Q: What surface of the target does the binder cover?

A: The target is a toprim domain-containing protein from an unclassified Dyadobacter, and the sequence may be just one domain of it. The binder, a 93-residue minibinder, lies along an exposed strand and across the neighbouring helices. All structures here, and all verdicts on whether binding rises, falls or holds, come from computation rather than measurement.

Q: These are the starting sequences, and every mutation I ask about is in the binder.

Target: MVFITIYALGLQNDSGGYELRNSCTKLASSPRDITTIDVGASTVSVFERMFDFLSYKTIMIQTVEVPENHVILNSISLFERSRSFLERHSQINLYLDRDTAGLKCSSVAKGISEKYNDASPLYDGFKDLNHWLISIT

Binder, our first baseline: MLKLNFSKVEIEKVKNKNGKEVWFPFGPLDENGKKIMLVNLTKEFTSKKAVLKDLKKPIKEFDKMSKDSSLDKGEALIFSFVKEALEELKKKQ

Predicted starting complex, target first:
Amino acid sequence: MVFITIYALGLQNDSGGYELRNSCTKLASSPRDITTIDVGASTVSVFERMFDFLSYKTIMIQTVEVPENHVILNSISLFERSRSFLERHSQINLYLDRDTAGLKCSSVAKGISEKYNDASPLYDGFKDLNHWLISIT
Amino acid sequence: MLKLNFSKVEIEKVKNKNGKEVWFPFGPLDENGKKIMLVNLTKEFTSKKAVLKDLKKPIKEFDKMSKDSSLDKGEALIFSFVKEALEELKKKQ
């Protein structure tokens, strides 16, 4: 087993499952769910996957933080599951991938409510926040 | 230089999917937020000392991940921050 990486980063989701990542694998422990981080804020930022969220936190260390809630979808297919929580907020900032699925999701969300803001132009020219992070280091 | 702040990484007890209490290093991302966990895919640790004894392994693995040019460079940077945080945790003990 010399070639098998045995450690991974894990992010617990709202149902007690884990989203797991290392260099070799992308795994999920059942059950699958979104991850909600609620600090009582009126604004929420939404990330597609764990590494997008970690990249965001890395960037925000350099700025004055305004309190906000966070949601990590863990899969773009879980966006509908997140809506009941998201739509309680006064502003919802979407940090999704700039691929067909992510851009479509953002477009659909903006059609549902004006509270949705597509924040992905921040990393225009890059697939996601994590790839953009590399470019600014 | 950019950094992901894992300076508050601690070894904590959590319940696994079977309800068993196990120990992991964690980096709180904010005071009330979810924590990033270090997971050994092949075993669980039942004491804080067991995690501490094992720390050399994940430090080495994340260092390799951060330096392997054949891997996703975006993830490599995050792995380098994790390696640094684990080194700090080890030094504090």

Following P58E in the first round, how does the binder compare with the baseline?

A: It is predicted to bind comparably. Proline and glutamate at this first-helix position both rest against target Y7, so that contact apparently does not require the proline ring. P58 stays.

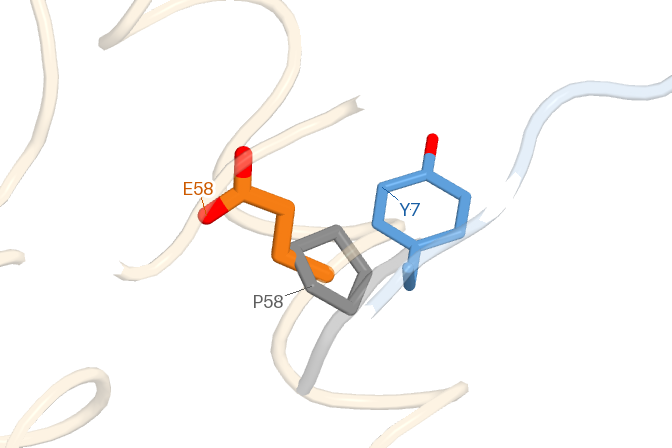
P58E beside target Y7, with the old side chain gray, the new one orange and target residues blue. Dashes in these pictures mark polar contacts in a single prediction; the text follows the consensus of the predictions, so the two can differ.

Q: Does F81K hurt or help?

A: Neither, by prediction. F81, in the second helix, lies against target T58, while lysine finds no lasting partner. That aromatic contact seems dispensable, though the baseline keeps it.

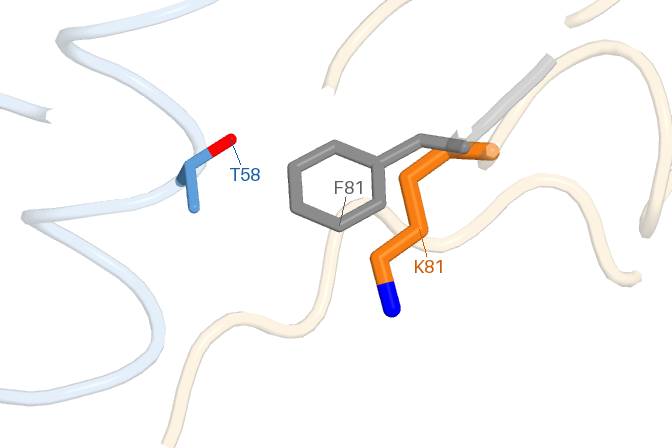
F81K with target T58.

Q: Does F45L do anything to binding?

A: Not really, it is computed to be neutral. Neither side chain at this loop position keeps in touch with the target, which probably explains the indifference. It is not adopted.

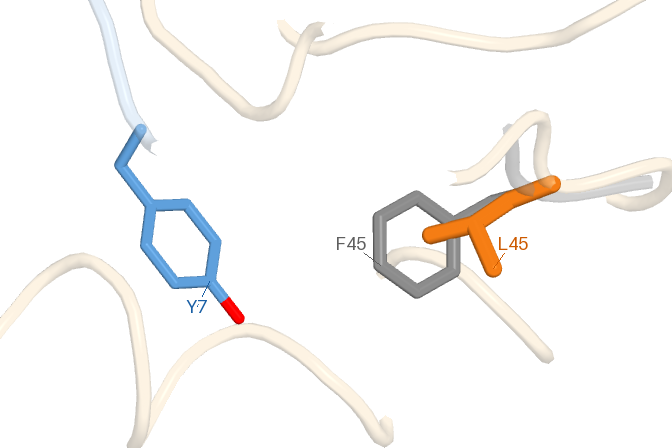
F45L with target Y7.

Q: With K35H, would the binder hold on more firmly?

A: Yes, more firmly in the prediction, and this becomes the baseline. Position 35 is in the binder's third strand, which pairs with the target's exposed strand. Lysine only grazes target G10 and L11, and histidine grazes these and Q12. Elsewhere, binder L41 gains contact with target A8 and binder D72 hydrogen-bonds to target H131, while some packing on target Y7 and L54 goes. Histidine may suit the strand pairing better, but its light contacts do not settle the cause.

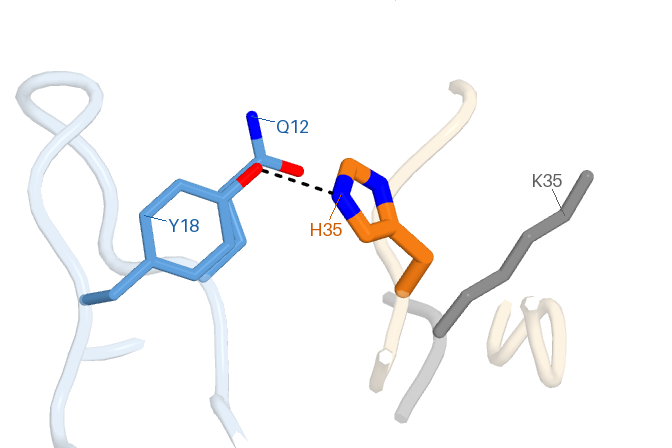
K35H with target Q12 and Y18.

Q: How does E31K compare?

A: Predicted binding is much the same. The loop glutamate only brushes target V39, and lysine has no steady contact, so the reversed charge probably has little to act on. E31 remains.

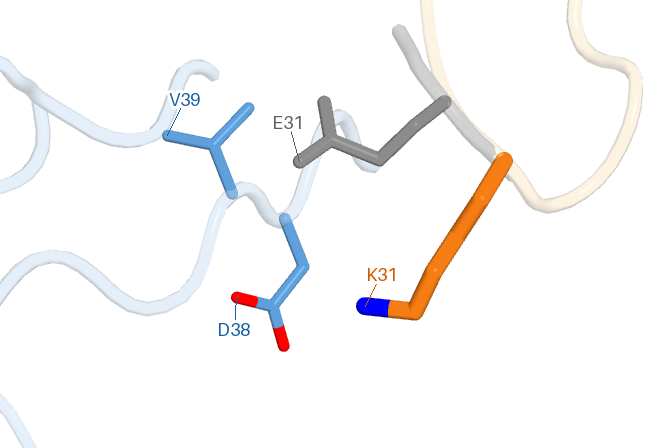
E31K with target D38 and V39.

Q: Is K73F a help or a hindrance?

A: A hindrance to predicted binding, so it is dropped. In the second helix, lysine and phenylalanine alike just skim target I134, so the ring adds hydrophobic surface without finding real packing. Farther off, binder L2 loses target T137, and binder E61 loses target T5 and a hydrogen bond to the I6 backbone. Those losses may matter, though their link to the mutation is unclear.

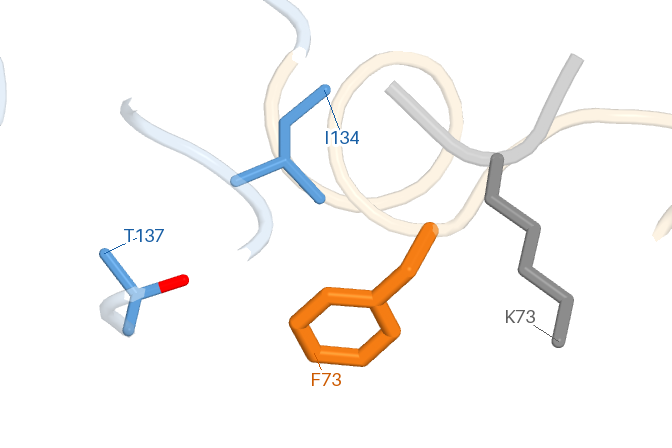
K73F with target I134 and T137.

Q: Does G27L have any effect?

A: Yes, it strengthens modelled binding and joins the baseline. Neither residue at this second-strand position has a steady target contact. Binder K34 gains a hydrogen bond to the backbone of target T36, and binder L38 shifts from target Y7 to L9. Leucine generally favors strands more than glycine does, so it may act indirectly by steadying the binder.

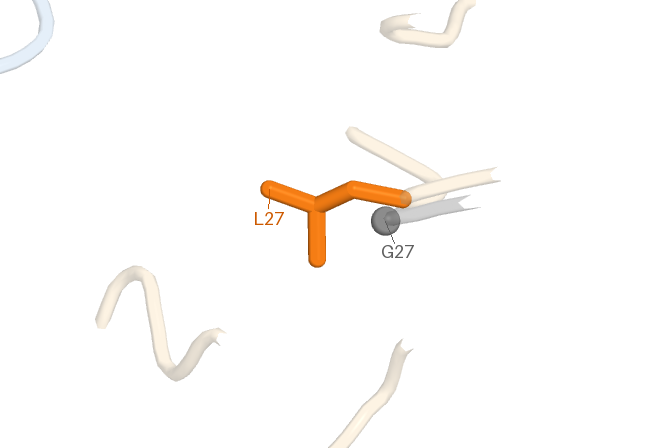
G27L, with no target residue close enough to be drawn.

Q: Would P28H, L29F and D72P together give a firmer hold?

A: Yes, a firmer one is expected, and all three are carried forward. In its loop, L29 touches target I37, whereas phenylalanine spreads over target L11, F53, L54 and K57, a largely hydrophobic patch. Position 28 makes no steady contact either way, and the loop proline at 72 gives up the hydrogen bond to target H131. The ring's wider reach is a tempting explanation, but this round cannot separate the three.

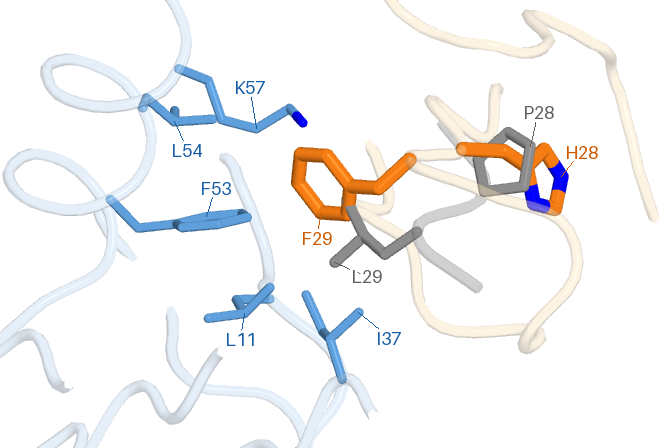
L29F and P28H with target L11, I37, F53, L54 and K57.

Q: Where does F62I leave the binder against that baseline?

A: About level in predicted binding. From the first helix, F62 reaches target Y7 and L9, and the shorter isoleucine holds neither. The rest of the interface apparently tolerates the loss. F62 is retained.

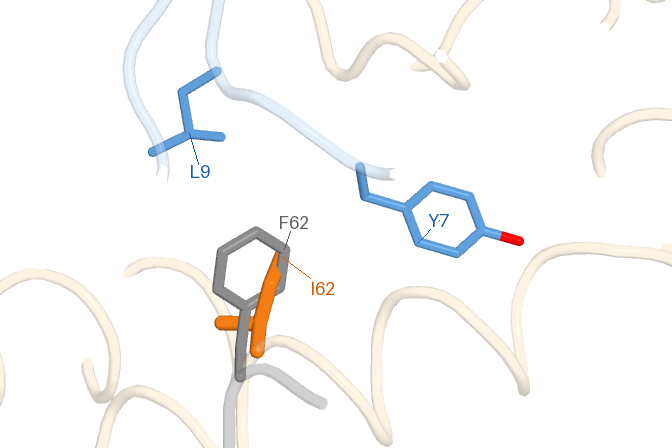
F62I with target Y7 and L9.

Q: Do F29M, N40Y and F62V help or hurt?

A: They hurt, according to the prediction, and are discarded. Methionine keeps only target L54 from the phenylalanine's patch. In the pairing strand, tyrosine at 40 covers target Y7, A8 and L9 but lacks asparagine's hydrogen bond to Y7. Valine at 62 loses touch with the target. The binder also shifts, and its K34 loses a salt bridge to target D14. Since isoleucine at 62 is tolerated, suspicion leans toward the other two, but none is isolated.

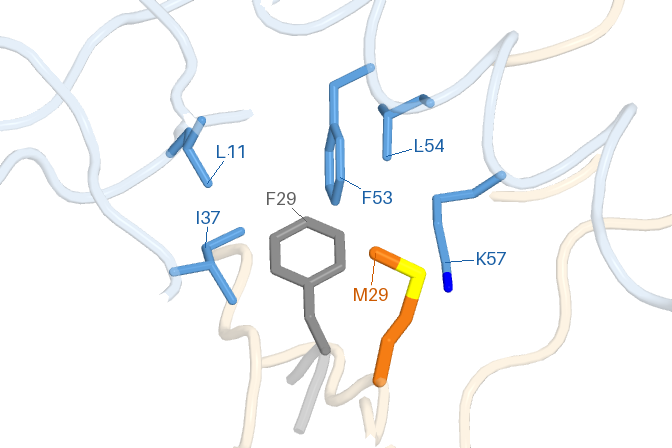
F29M with target L11, I37, F53, L54 and K57.

Q: Does E61D change anything?

A: Not really, predicted binding holds. E61, in the first helix, lies against target F3, T5 and Y7 and hydrogen-bonds to T5 and the I6 backbone. The shorter aspartate packs only on T5, but bonds to the backbone of I6 and Y7. Either acid can evidently accept backbone hydrogen bonds here. The baseline keeps glutamate.

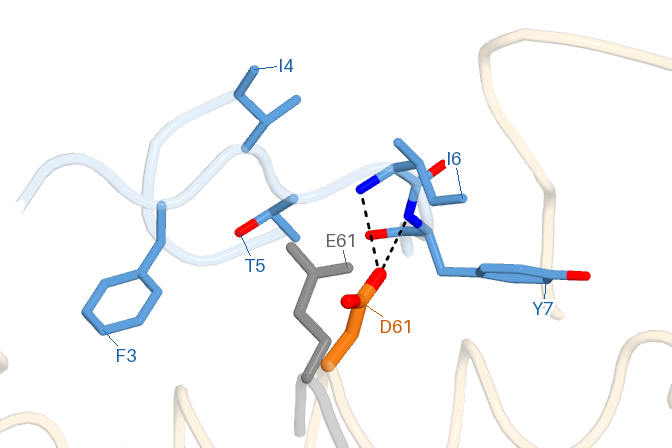
E61D with target F3, I4, T5, I6 and Y7.

Q: Would K57E tighten the grip?

A: No, the modelled grip is about as firm as before. The first-helix lysine leans on target Y7 and glutamate hardly reaches it, suggesting that neither this packing nor the positive charge contributes much. K57 stays in the binder.

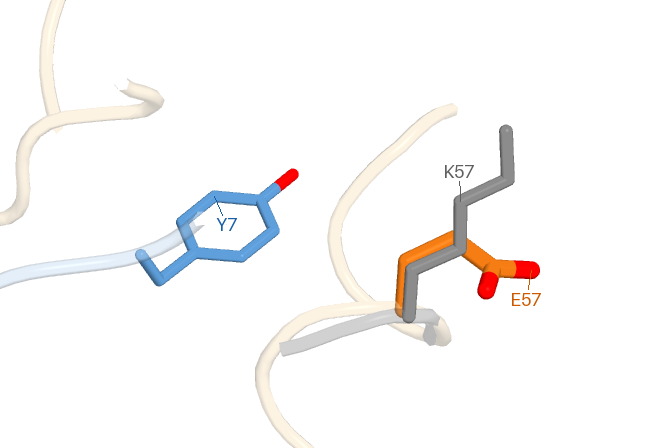
K57E with target Y7.

Q: Following F29L, K64E and M65Q, how does the binder fare?

A: It is predicted to bind better, and this is the new baseline. Leucine returns to 29, touching target I37 and F53. In the first helix, K64 barely meets target F3 and glutamate has no steady partner, while glutamine at 65 keeps methionine's contact with target S23 but not T5. The contacts shrink, so they do not explain the gain, and no single mutation earns the credit. The result does suggest that phenylalanine at 29 is not essential.

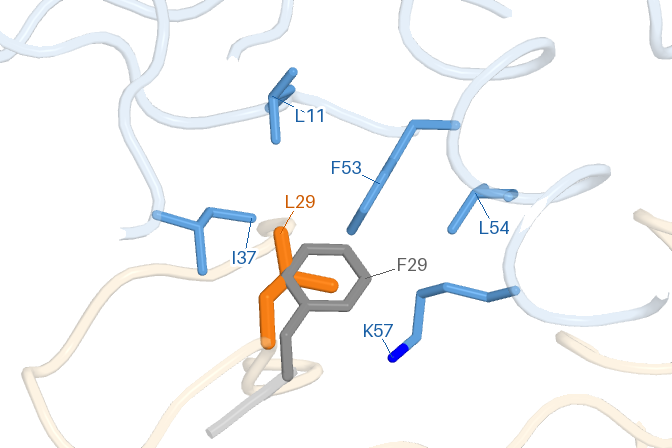
F29L with target L11, I37, F53, L54 and K57.

Q: Do K34N, I36W and L41W hurt or help?

A: They hurt computed binding and are left behind. All lie in or beside the pairing strand. Asparagine loses K34's salt bridge to target D14 and its hydrogen bond to the T36 backbone. I36 nestles among target L9, L11, M50 and L54, whereas tryptophan merely skims L11 and Q12. Tryptophan at 41 touches target Y7 but loses leucine's packing on I6 and A8 and its backbone pairing with I6. Binder H35 also loses the hydrogen bonds it now makes to target Q12. The large rings plausibly disrupt the pairing, though the lost charge could matter too.

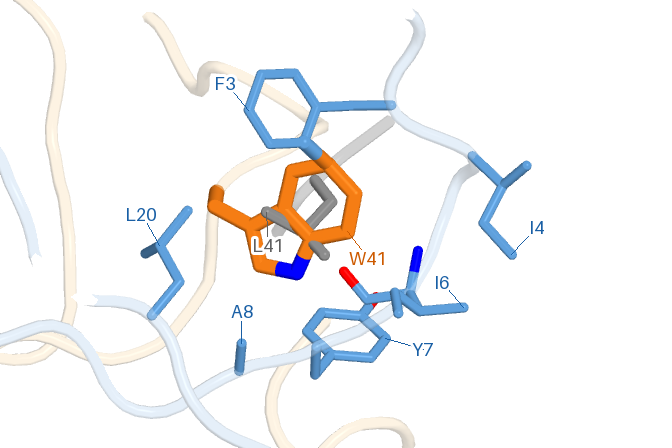
L41W, with the old binder laid onto the new pose, and target F3, I4, I6, Y7, A8 and L20.

Q: Does K17S affect binding at all?

A: Not really, it is neutral in the prediction. This loop lysine only grazes target S30 and serine makes no lasting contact, so there seems little to lose. It is not kept.

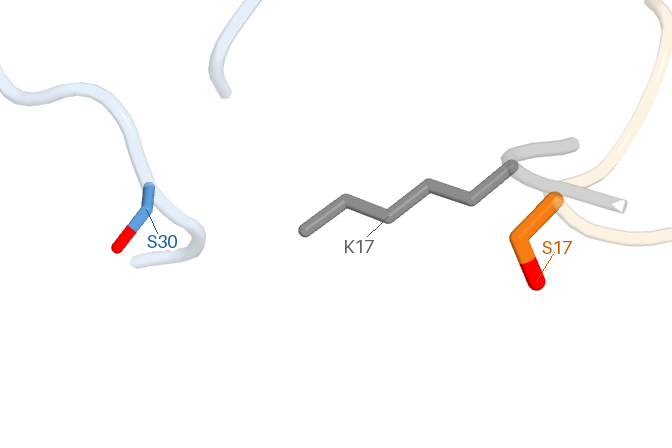
K17S with target S30.

Q: With L2Y, L29A and Q65R, would the binder hold more firmly?

A: No, far less firmly by prediction, and the baseline stands. Near the binder's N-terminus, L2 sits on target T58, L133 and T137. Tyrosine leaves L133 and adds I59, Q62 and I136. Alanine at 29 loses target I37, keeps F53 and bonds through its backbone to K57. Arginine at 65 trades target S23 for a hydrogen bond to the Y7 backbone. Meanwhile binder K34 and H35 lose their hydrogen bonds to target T36 and Q12. That end of the strand pairing may be loosening despite the new contacts, but no one mutation can be blamed.

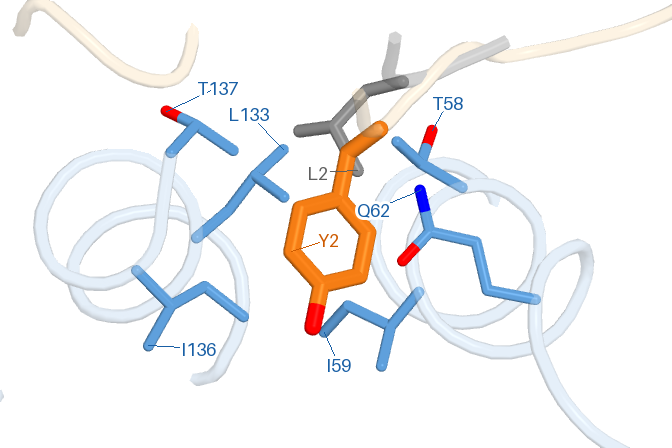
L2Y with target T58, I59, Q62, L133, I136 and T137.

Q: Which design is best overall?

A: The baseline reached in round 13, which carries G27L, P28H, K35H, K64E, M65Q and D72P. It is predicted to bind far better than the start, with a confidently modelled interface.

Its sequence is: MLKLNFSKVEIEKVKNKNGKEVWFPFLHLDENGKHIMLVNLTKEFTSKKAVLKDLKKPIKEFDEQSKDSSLPKGEALIFSFVKEALEELKKKQ

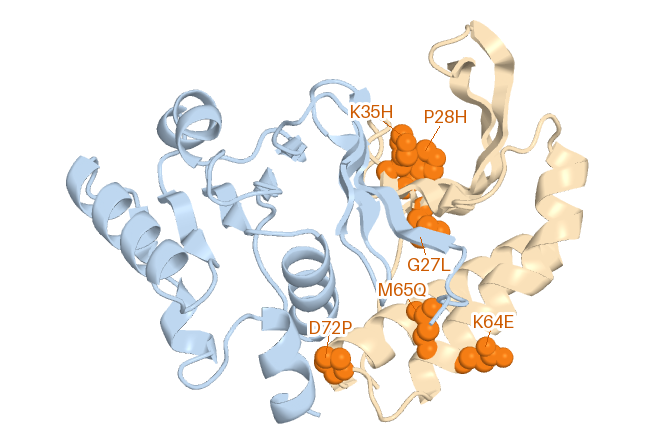
The whole final complex, with the target pale blue, the binder pale orange and side chains that differ from the start as orange spheres.

Q: What does this target want from a binder?

A: The predictions favor a strand whose backbone, at binder positions 35, 37, 39 and 41, pairs with target Q12, G10, A8 and I6. They favor histidine at 35, which ends up hydrogen-bonding to target Q12 and Y18, and a strand-friendly leucine at 27. The best design keeps a positive charge at 34 for target D14, a small polar N40 for target Y7, and aliphatic side chains at 2, 29, 36 and 41, though these are only varied in groups. Its second helix sets E75 against target R21 and hydrophobic I78 and F79 against target F51, all untested by mutation.

There is latitude at binder positions 17, 31, 45, 57, 58, 61, 62 and 81. The predictions disfavor phenylalanine at 73, and the combinations that put large rings at 2, 36, 40 or 41, each of which also costs K34 its hydrogen bond to target T36. Extra contacts seem a poor trade when they unsettle the paired strand and the loop leading into it.